# Tuning a minibinder against the copper chaperone PCu(A)C

The starting design is a 91-residue minibinder that lays two helices against PCu(A)C, a copper chaperone from a Burkholderiaceae bacterium. Every structure and every effect on binding described here comes from computation rather than experiment.

Target: MKRRCFFQLFLGSALLAAPVLAHHGWSSFDQDRPVYLSGTLTQVKWQNPHTEVMLRVDATKLPDGLAARALPAQQQSVDAAGILKKVQVPANAAGVWEVEFAPLSRMQAWGLSQPPKVGDRIEVIGYALADENKRVLRVEYLFAGGKVYALRSSPVN

Starting design: MSEKERRAARSDMRDFIDMLKSFIKESRENGEFDSGPYEKLVEDYYENPELKRLFKEALREFKEFLEENPNGSPKEFLEEARKRFEKFINQ

This is the structural model for those sequences.
Amino acid sequence: MKRRCFFQLFLGSALLAAPVLAHHGWSSFDQDRPVYLSGTLTQVKWQNPHTEVMLRVDATKLPDGLAARALPAQQQSVDAAGILKKVQVPANAAGVWEVEFAPLSRMQAWGLSQPPKVGDRIEVIGYALADENKRVLRVEYLFAGGKVYALRSSPVN
Amino acid sequence: MSEKERRAARSDMRDFIDMLKSFIKESRENGEFDSGPYEKLVEDYYENPELKRLFKEALREFKEFLEENPNGSPKEFLEEARKRFEKFINQ
Repeated sequence: MKRRCFFQLFLGSALLAAPVLAHHGWSSFDQDRPVYLSGTLTQVKWQNPHTEVMLRVDATKLPDGLAARALPAQQQSVDAAGILKKVQVPANAAGVWEVEFAPLSRMQAWGLSQPPKVGDRIEVIGYALADENKRVLRVEYLFAGGKVYALRSSPVN
Repeated sequence: MSEKERRAARSDMRDFIDMLKSFIKESRENGEFDSGPYEKLVEDYYENPELKRLFKEALREFKEFLEENPNGSPKEFLEEARKRFEKFINQ
């Protein structure tokens, strides 16, 4: 009993559960291959320098009418119609994804000033890491709560 | 620089500018200017060494600006920073 039971291993194991260590610039994402993911939020880190969510993806097909959705203009010129036309569900879609949103100031500029809740369903279009062994997506378009947000850049004003 | 690399760098620049906007808002709400998480992100994220150097310099200069101007608008600083990055990207 006085043997100083060193159960520090549980704390070490908890630290291993946060291997979100590989930070990447845009050059690491396959920006020529937009992907669609849909699912349920299991974690929300609403913070700077950028926000992350964990998404349990359960969709394996594109929803009907996706290509006809209206997408907002944003400061960075993107071919929104071209993105919708070529977007695919990735082959490794089923599972849990790390989804990078944007800096809080950009999300606030789009009117997304409240965090989504664990259990909410969202849809995203974005770009996966070129390393297909990792499920990391950086968002171009977020569909949440009946609204759409272009998170690649700030709104045109 | 290739067109793909230029596109990526431009996106990284836009993210960095918006991170600075978030940094000032958060710092003023908290009453302290802690650039540490942003310095770590810049060190970890960017592989291009000249772009990384420019972001490091801009972050250091921004912290100095905020210390000298605790209630001042960052608008002119951010415009100057954007122009500097555009010159590099367009070389």

The binder's first helix runs from the target's Asp32 and Trp26 past Gln76 and Arg106 to Ser105 and Asn48. Its second helix rests on the target's Pro49, His50 and the stretch from His23 to Gly25. Each trial makes one or more swaps in the parent, the best design so far, and is judged against it.

## Trial 1: S22K/D44S

What happens with lysine at 22 in the first helix and serine at 44 in the second?

Result: The modelled interface deteriorates sharply, and the binder has no reliable placement. In the parent, Ser22 hydrogen-bonds to the target's Asn48 and Ser105, while Asp44 rests on its His23. Lysine may be too long for that space, though either swap could be responsible.

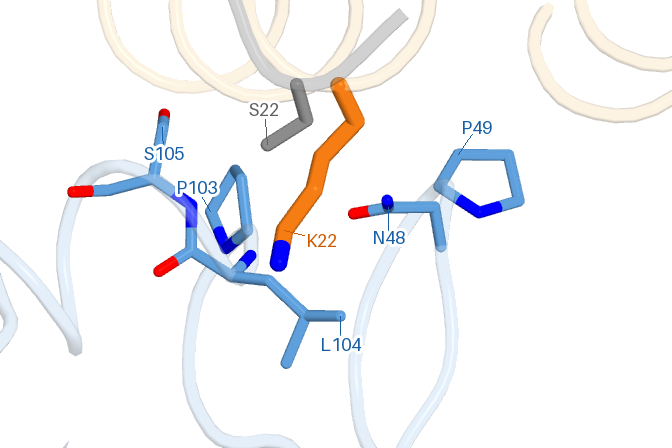
S22K laid onto the parent's pose near target Asn48, Pro49 and Ser105, with the old side chain gray, the new one orange and target residues blue. Throughout, dashed lines are the polar contacts of just the one model drawn; the text follows the consensus of the predictions, so the two can differ.

## Trial 2: Y38W

How does a larger ring fare at 38 in the second helix?

Result: Predicted affinity is lower. Tyr38 lies against target Pro49, whereas tryptophan meets Asn48 instead. The binder shifts and its Ser11 loses a hydrogen bond to target Arg152, suggesting that the larger ring disturbs the fit well beyond its own site.

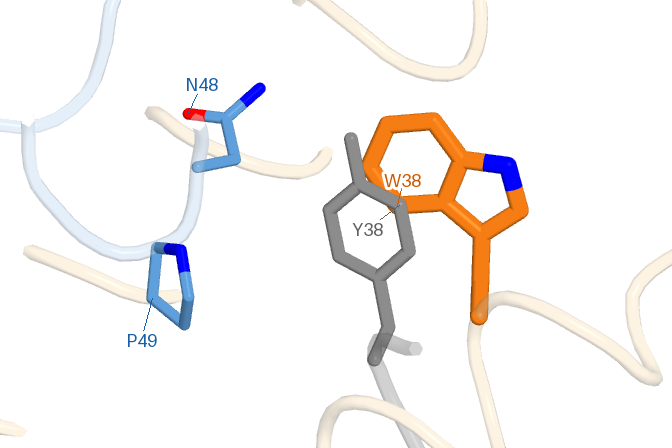
Y38W beside target Asn48 and Pro49.

## Trial 3: S11E/D12M

What do glutamate and methionine do side by side in the first helix?

Result: This is a much poorer predicted binder, with no dependable pose. The parent's Ser11 hydrogen-bonds to target Gln76 and Arg152, and Asp12 to the backbone of target Trp26. Both replacements are longer, and methionine is a poor hydrogen-bond partner, but their effects cannot be separated.

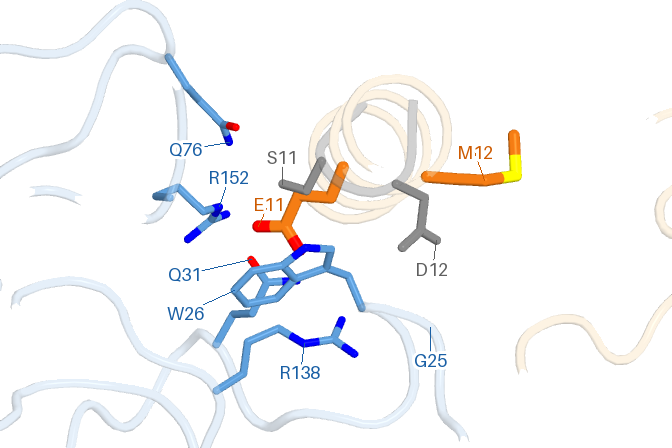
S11E/D12M laid onto the parent's pose near target Trp26, Gln76 and Arg152.

## Trial 4: S11T/E26S

How do threonine at 11 and serine at 26 change the first helix's fit?

Result: The modelled interface deteriorates. Thr11 still touches target Trp26 but lacks serine's hydrogen bonds to Gln76 and Arg152, perhaps because branching misdirects its hydroxyl. Binder Asp15 also loses its salt bridge to target Arg106. Position 26 only grazes target Asn48 either way.

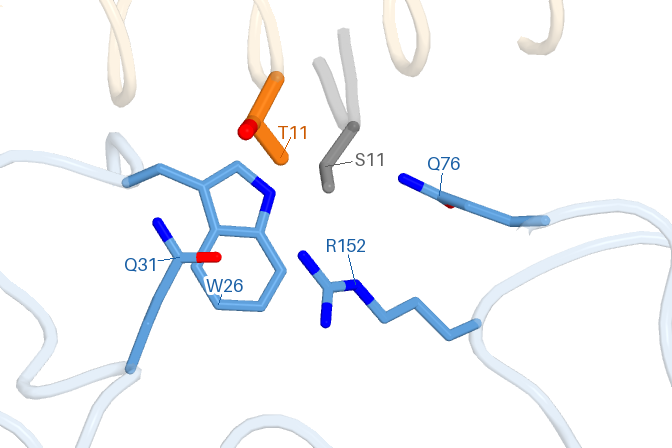
S11T among target Trp26, Gln31, Gln76 and Arg152.

## Trial 5: D15Q/K25H

What follows from glutamine at 15 and histidine at 25, both in the first helix?

Result: The pair is predicted to be damaging. Asp15 hydrogen-bonds to target Trp26 and pairs with its Arg106; neutral glutamine bonds to target Glu100 instead, and the binder shifts. Position 25 hardly reaches target Gln108 in either design, making the lost charge the likelier cause.

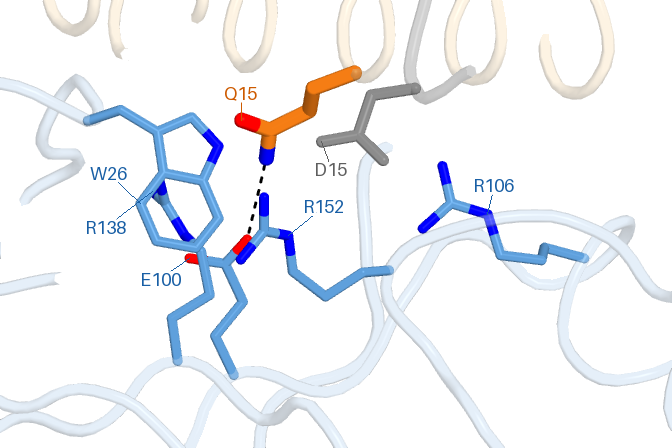
D15Q near target Trp26, Glu100 and Arg106.

## Trial 6: R7S/D12E

What if the first helix has a shorter side chain at 7 and a longer acid at 12?

Result: Predicted affinity falls. Glu12 keeps aspartate's contacts with target Gly25 and Trp26, but Ser7 cannot replace arginine's salt bridge to target Asp32. The pose moves, and binder Tyr45 loses its backbone bond to target Gly25. Either swap may contribute.

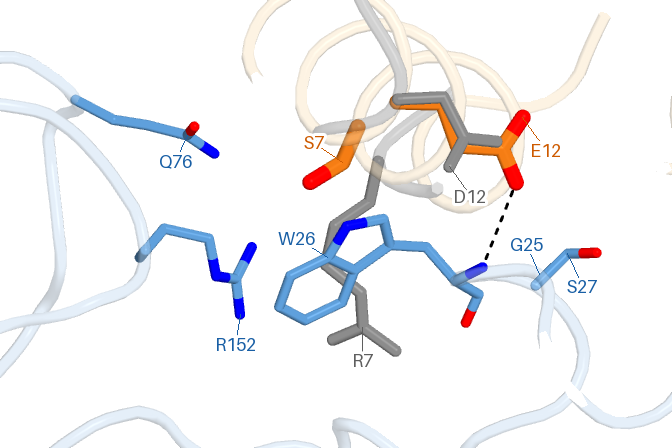
R7S/D12E near target Gly25, Trp26, Gln76 and Arg152, with the parent laid onto the new pose.

## Trial 7: D12N/K25R

How do two conservative swaps in the first helix fare?

Result: Predicted affinity is far lower, and no convincing pose emerges. Asparagine keeps the size of Asp12 but not its charge, which may weaken the bond to the backbone of target Trp26. Lys25 only skims target Gln108, though an effect of arginine there cannot be excluded.

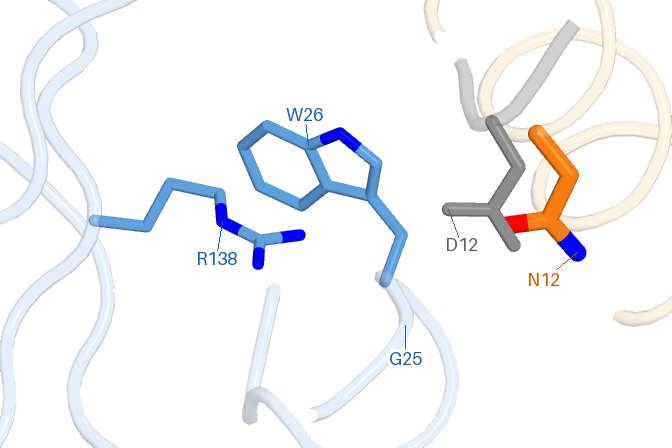
D12N laid onto the parent's pose near target Gly25, Trp26 and Arg138.

## Trial 8: D15Y/S22F

What do aromatic rings at 15 and 22 do to the first helix's fit?

Result: The modelled interface deteriorates severely, leaving the placement uncertain. The swaps remove the acid that pairs with target Arg106 and the hydroxyl that bonds to its Asn48 and Ser105. Rings may crowd either polar site.

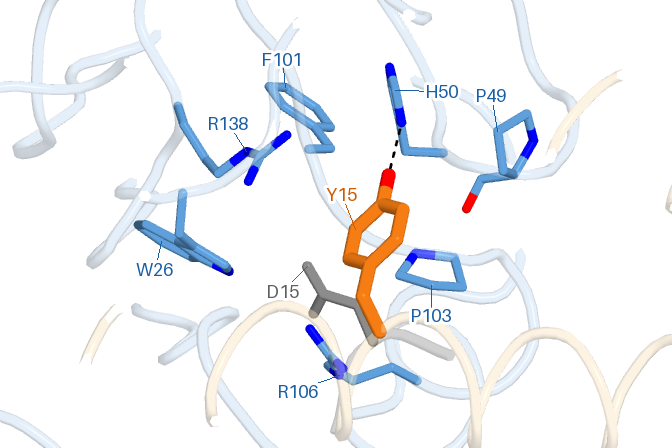
D15Y near target Trp26, Pro103, Arg106 and Arg138.

## Trial 9: D15G/D44N

And with glycine at 15 and asparagine at 44?

Result: The variant is a far poorer predicted binder. Gly15 scarcely reaches target Arg106 and has no side chain to bond to its Trp26; glycine may also loosen the helix. Asn44 leaves target His23 for Leu21, so both positions lose their original partners.

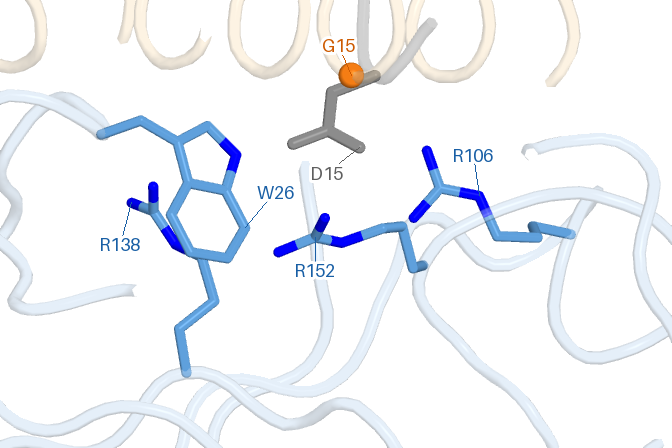
D15G near target Trp26, Arg106 and Arg152.

## Trial 10: D15E

What happens when position 15 keeps its charge and gains one carbon?

Result: This swap alone is predicted to be highly damaging, and no trustworthy pose is found. Charge is evidently not enough. Aspartate's shorter reach probably lets it engage target Trp26 and Arg106 together.

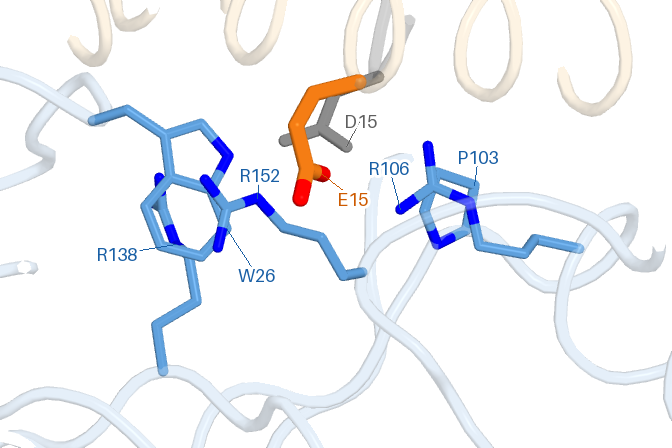
D15E laid onto the parent's pose near target Trp26, Arg106 and Arg138.

## Trial 11: S11Y

How does tyrosine compare with serine at 11?

Result: Tyrosine gives a poorer predicted binder. Its ring lies against target Trp26, Gln31 and Gln76, but serine's hydrogen bonds disappear, and binder Asp18 comes away from target Pro103. Extra surface apparently does not make up for lost polar pairing.

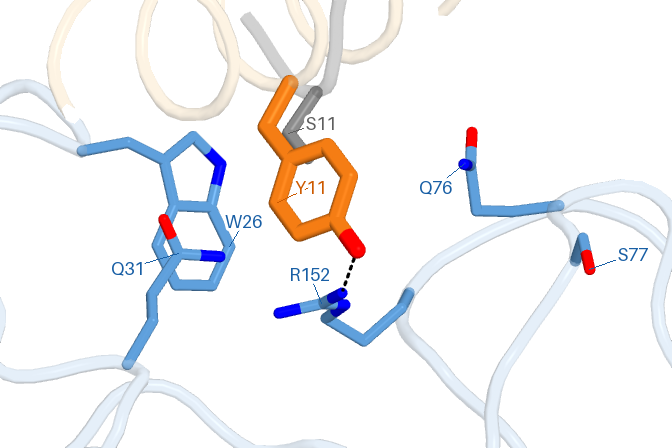
S11Y among target Trp26, Gln31, Gln76 and Arg152.

## Trial 12: S11N/R14E

What about an amide at 11 with a charge reversal one turn along, at 14?

Result: The modelled interface improves greatly, and this variant becomes the parent. Asn11 keeps the hydrogen bond to target Arg152 and trades Gln76 for Gln31. Glu14 adds a hydrogen bond to target Gln76, which arginine only rested against. Binder Arg7 also no longer sits close to the like charge of target Arg152. An acid plausibly suits this arginine-rich patch, but the credit belongs to the pair.

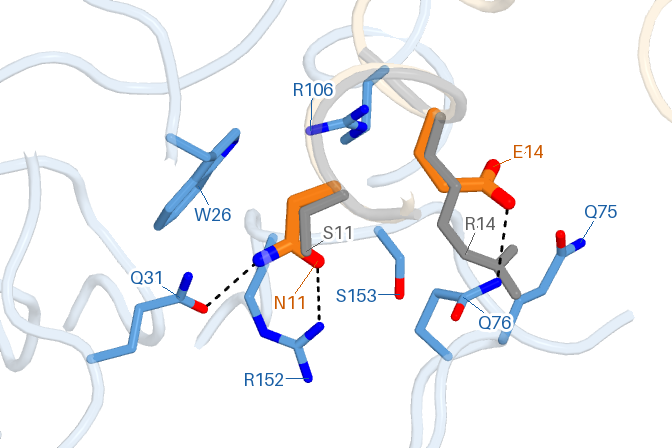
S11N/R14E among target Trp26, Gln31, Gln76, Arg106 and Arg152.

## Trial 13: R10S

What does serine do in place of the first helix's Arg10?

Result: Predicted affinity drops steeply. Arg10 lies against target Gln76, while serine makes no lasting contact and the binder adopts a different pose. That modest contact does not fully explain so large a loss.

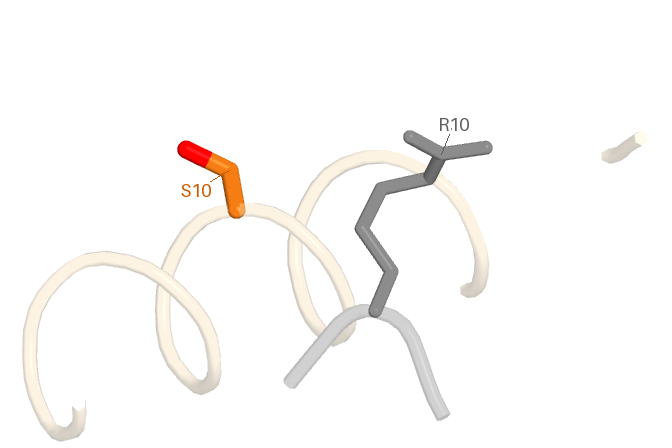
R10S with the parent laid onto the new pose, and no target residue close enough to be drawn.

## Trial 14: S22G/L41S

What comes of shrinking one side chain in each helix?

Result: The pair is predicted to be advantageous and is carried forward. Gly22 gives up serine's hydrogen bonds to target Asn48 and Ser105. Ser41 keeps leucine's contact with target Pro49 and adds a hydrogen bond to His50. The binder shifts, and its Glu47 bonds to target Ser28. Smaller residues may allow better seating, though neither swap is tested alone.

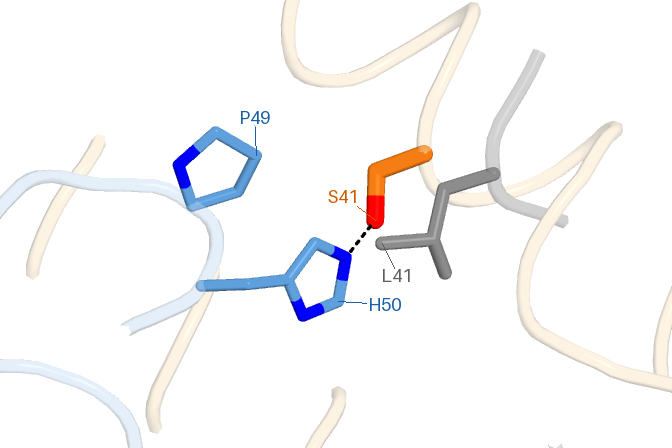
L41S beside target Pro49 and His50.

## Trial 15: Y45M

How does flexible methionine compare with the second helix's Tyr45?

Result: The modelled interface deteriorates markedly. Tyr45 lies against target His50 and Arg138, hydrogen-bonds to the latter, and bonds backbone to backbone with Gly25. Methionine only brushes target His23 and His50. As the pose moves, binder Glu14 also loses target Gln76, suggesting that tyrosine steadies the whole arrangement.

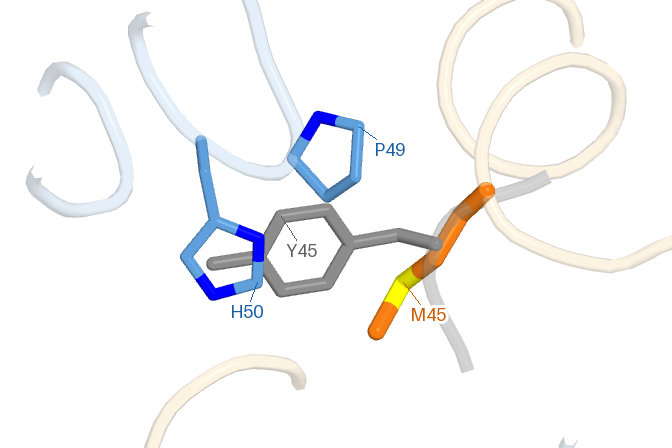
Y45M near target Pro49 and His50, with the parent laid onto the new pose.

## Trial 16: E14R/Y45M

What if Met45 is combined with a return to arginine at 14?

Result: Predicted affinity is again far below the parent's. Met45 keeps the backbone bond to target Gly25 this time but loses Arg138. Arg14 still bonds to target Gln76, while binder Asn11 loses target Arg152. Because Y45M is so costly alone, this says little about position 14.

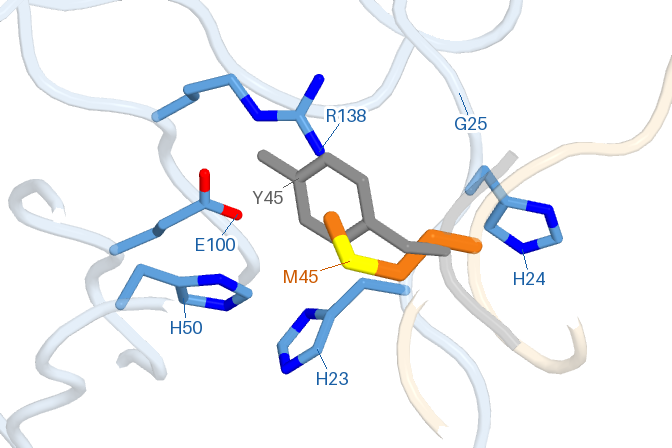
Y45M near target His23, Gly25, His50 and Arg138, with the parent laid onto the new pose.

## Trial 17: S41H

How does histidine compare with serine at 41?

Result: The swap is predicted to be tolerated, with essentially no change, and Ser41 stays. Histidine touches target Pro49 and His50 without serine's hydrogen bond. New contacts, including a salt bridge from binder Asp15 to target Arg138, may compensate.

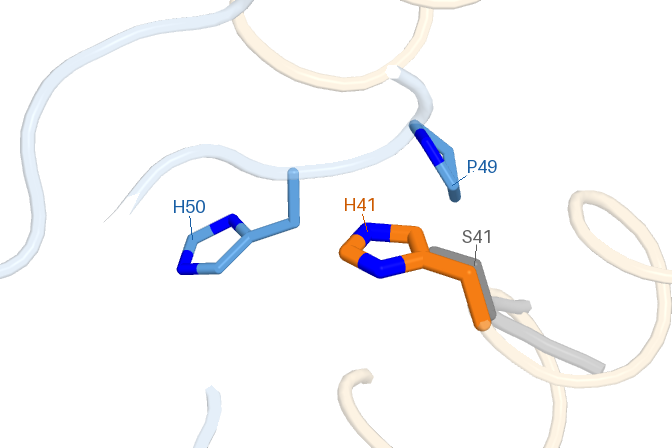
S41H beside target Pro49 and His50.

## Trial 18: M19Q

What does a polar side chain of similar length do at 19 in the first helix?

Result: Predicted affinity is higher, and the swap is kept. Met19 rests on target Pro49. Glutamine keeps that contact, reaches target Pro103 and hydrogen-bonds to the Pro49 backbone, probably satisfying a carbonyl that methionine cannot. Binder Tyr45 also gains hydrogen bonds to target His23 and Glu52.

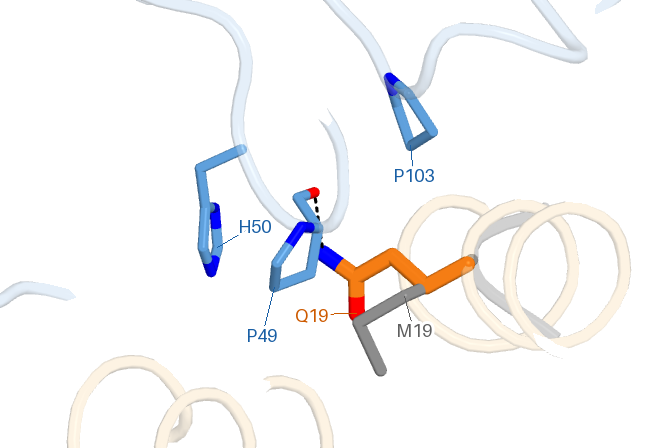
M19Q among target Pro49, His50 and Pro103.

## The final design

The best design carries S11N/R14E/M19Q/S22G/L41S. It is a far better predicted binder than the start, and its interface is modelled with confidence.

Final design: MSEKERRAARNDMEDFIDQLKGFIKESRENGEFDSGPYEKSVEDYYENPELKRLFKEALREFKEFLEENPNGSPKEFLEEARKRFEKFINQ

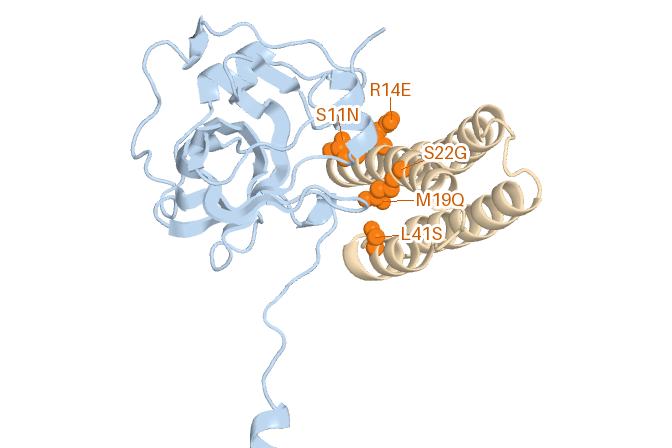
The final complex, with the target pale blue, the binder pale orange and side chains that differ from the start as orange spheres.

## What this target wants

The predictions favor a largely polar first helix with side chains of well-matched length. Binder Asp15, between target Trp26 and Arg106, is the clearest case: even glutamate is predicted to be highly damaging. Arg10 against target Gln76 and Gln19 at the target's Pro49 backbone also have support from single swaps. Asn11 and Glu14 are favored together, bonding to target Gln31, Arg152 and Gln76. On less direct evidence, keep Arg7 facing target Asp32 and Asp12 at the Trp26 backbone.

On the second helix, the predictions favor Tyr45 against target His23 and His50, and tyrosine over tryptophan at 38. Position 41 accepts serine or histidine, and the serine is favored together with glycine at 22. Avoid methionine at 45, serine at 10, tyrosine at 11 and probably bulky side chains at 22.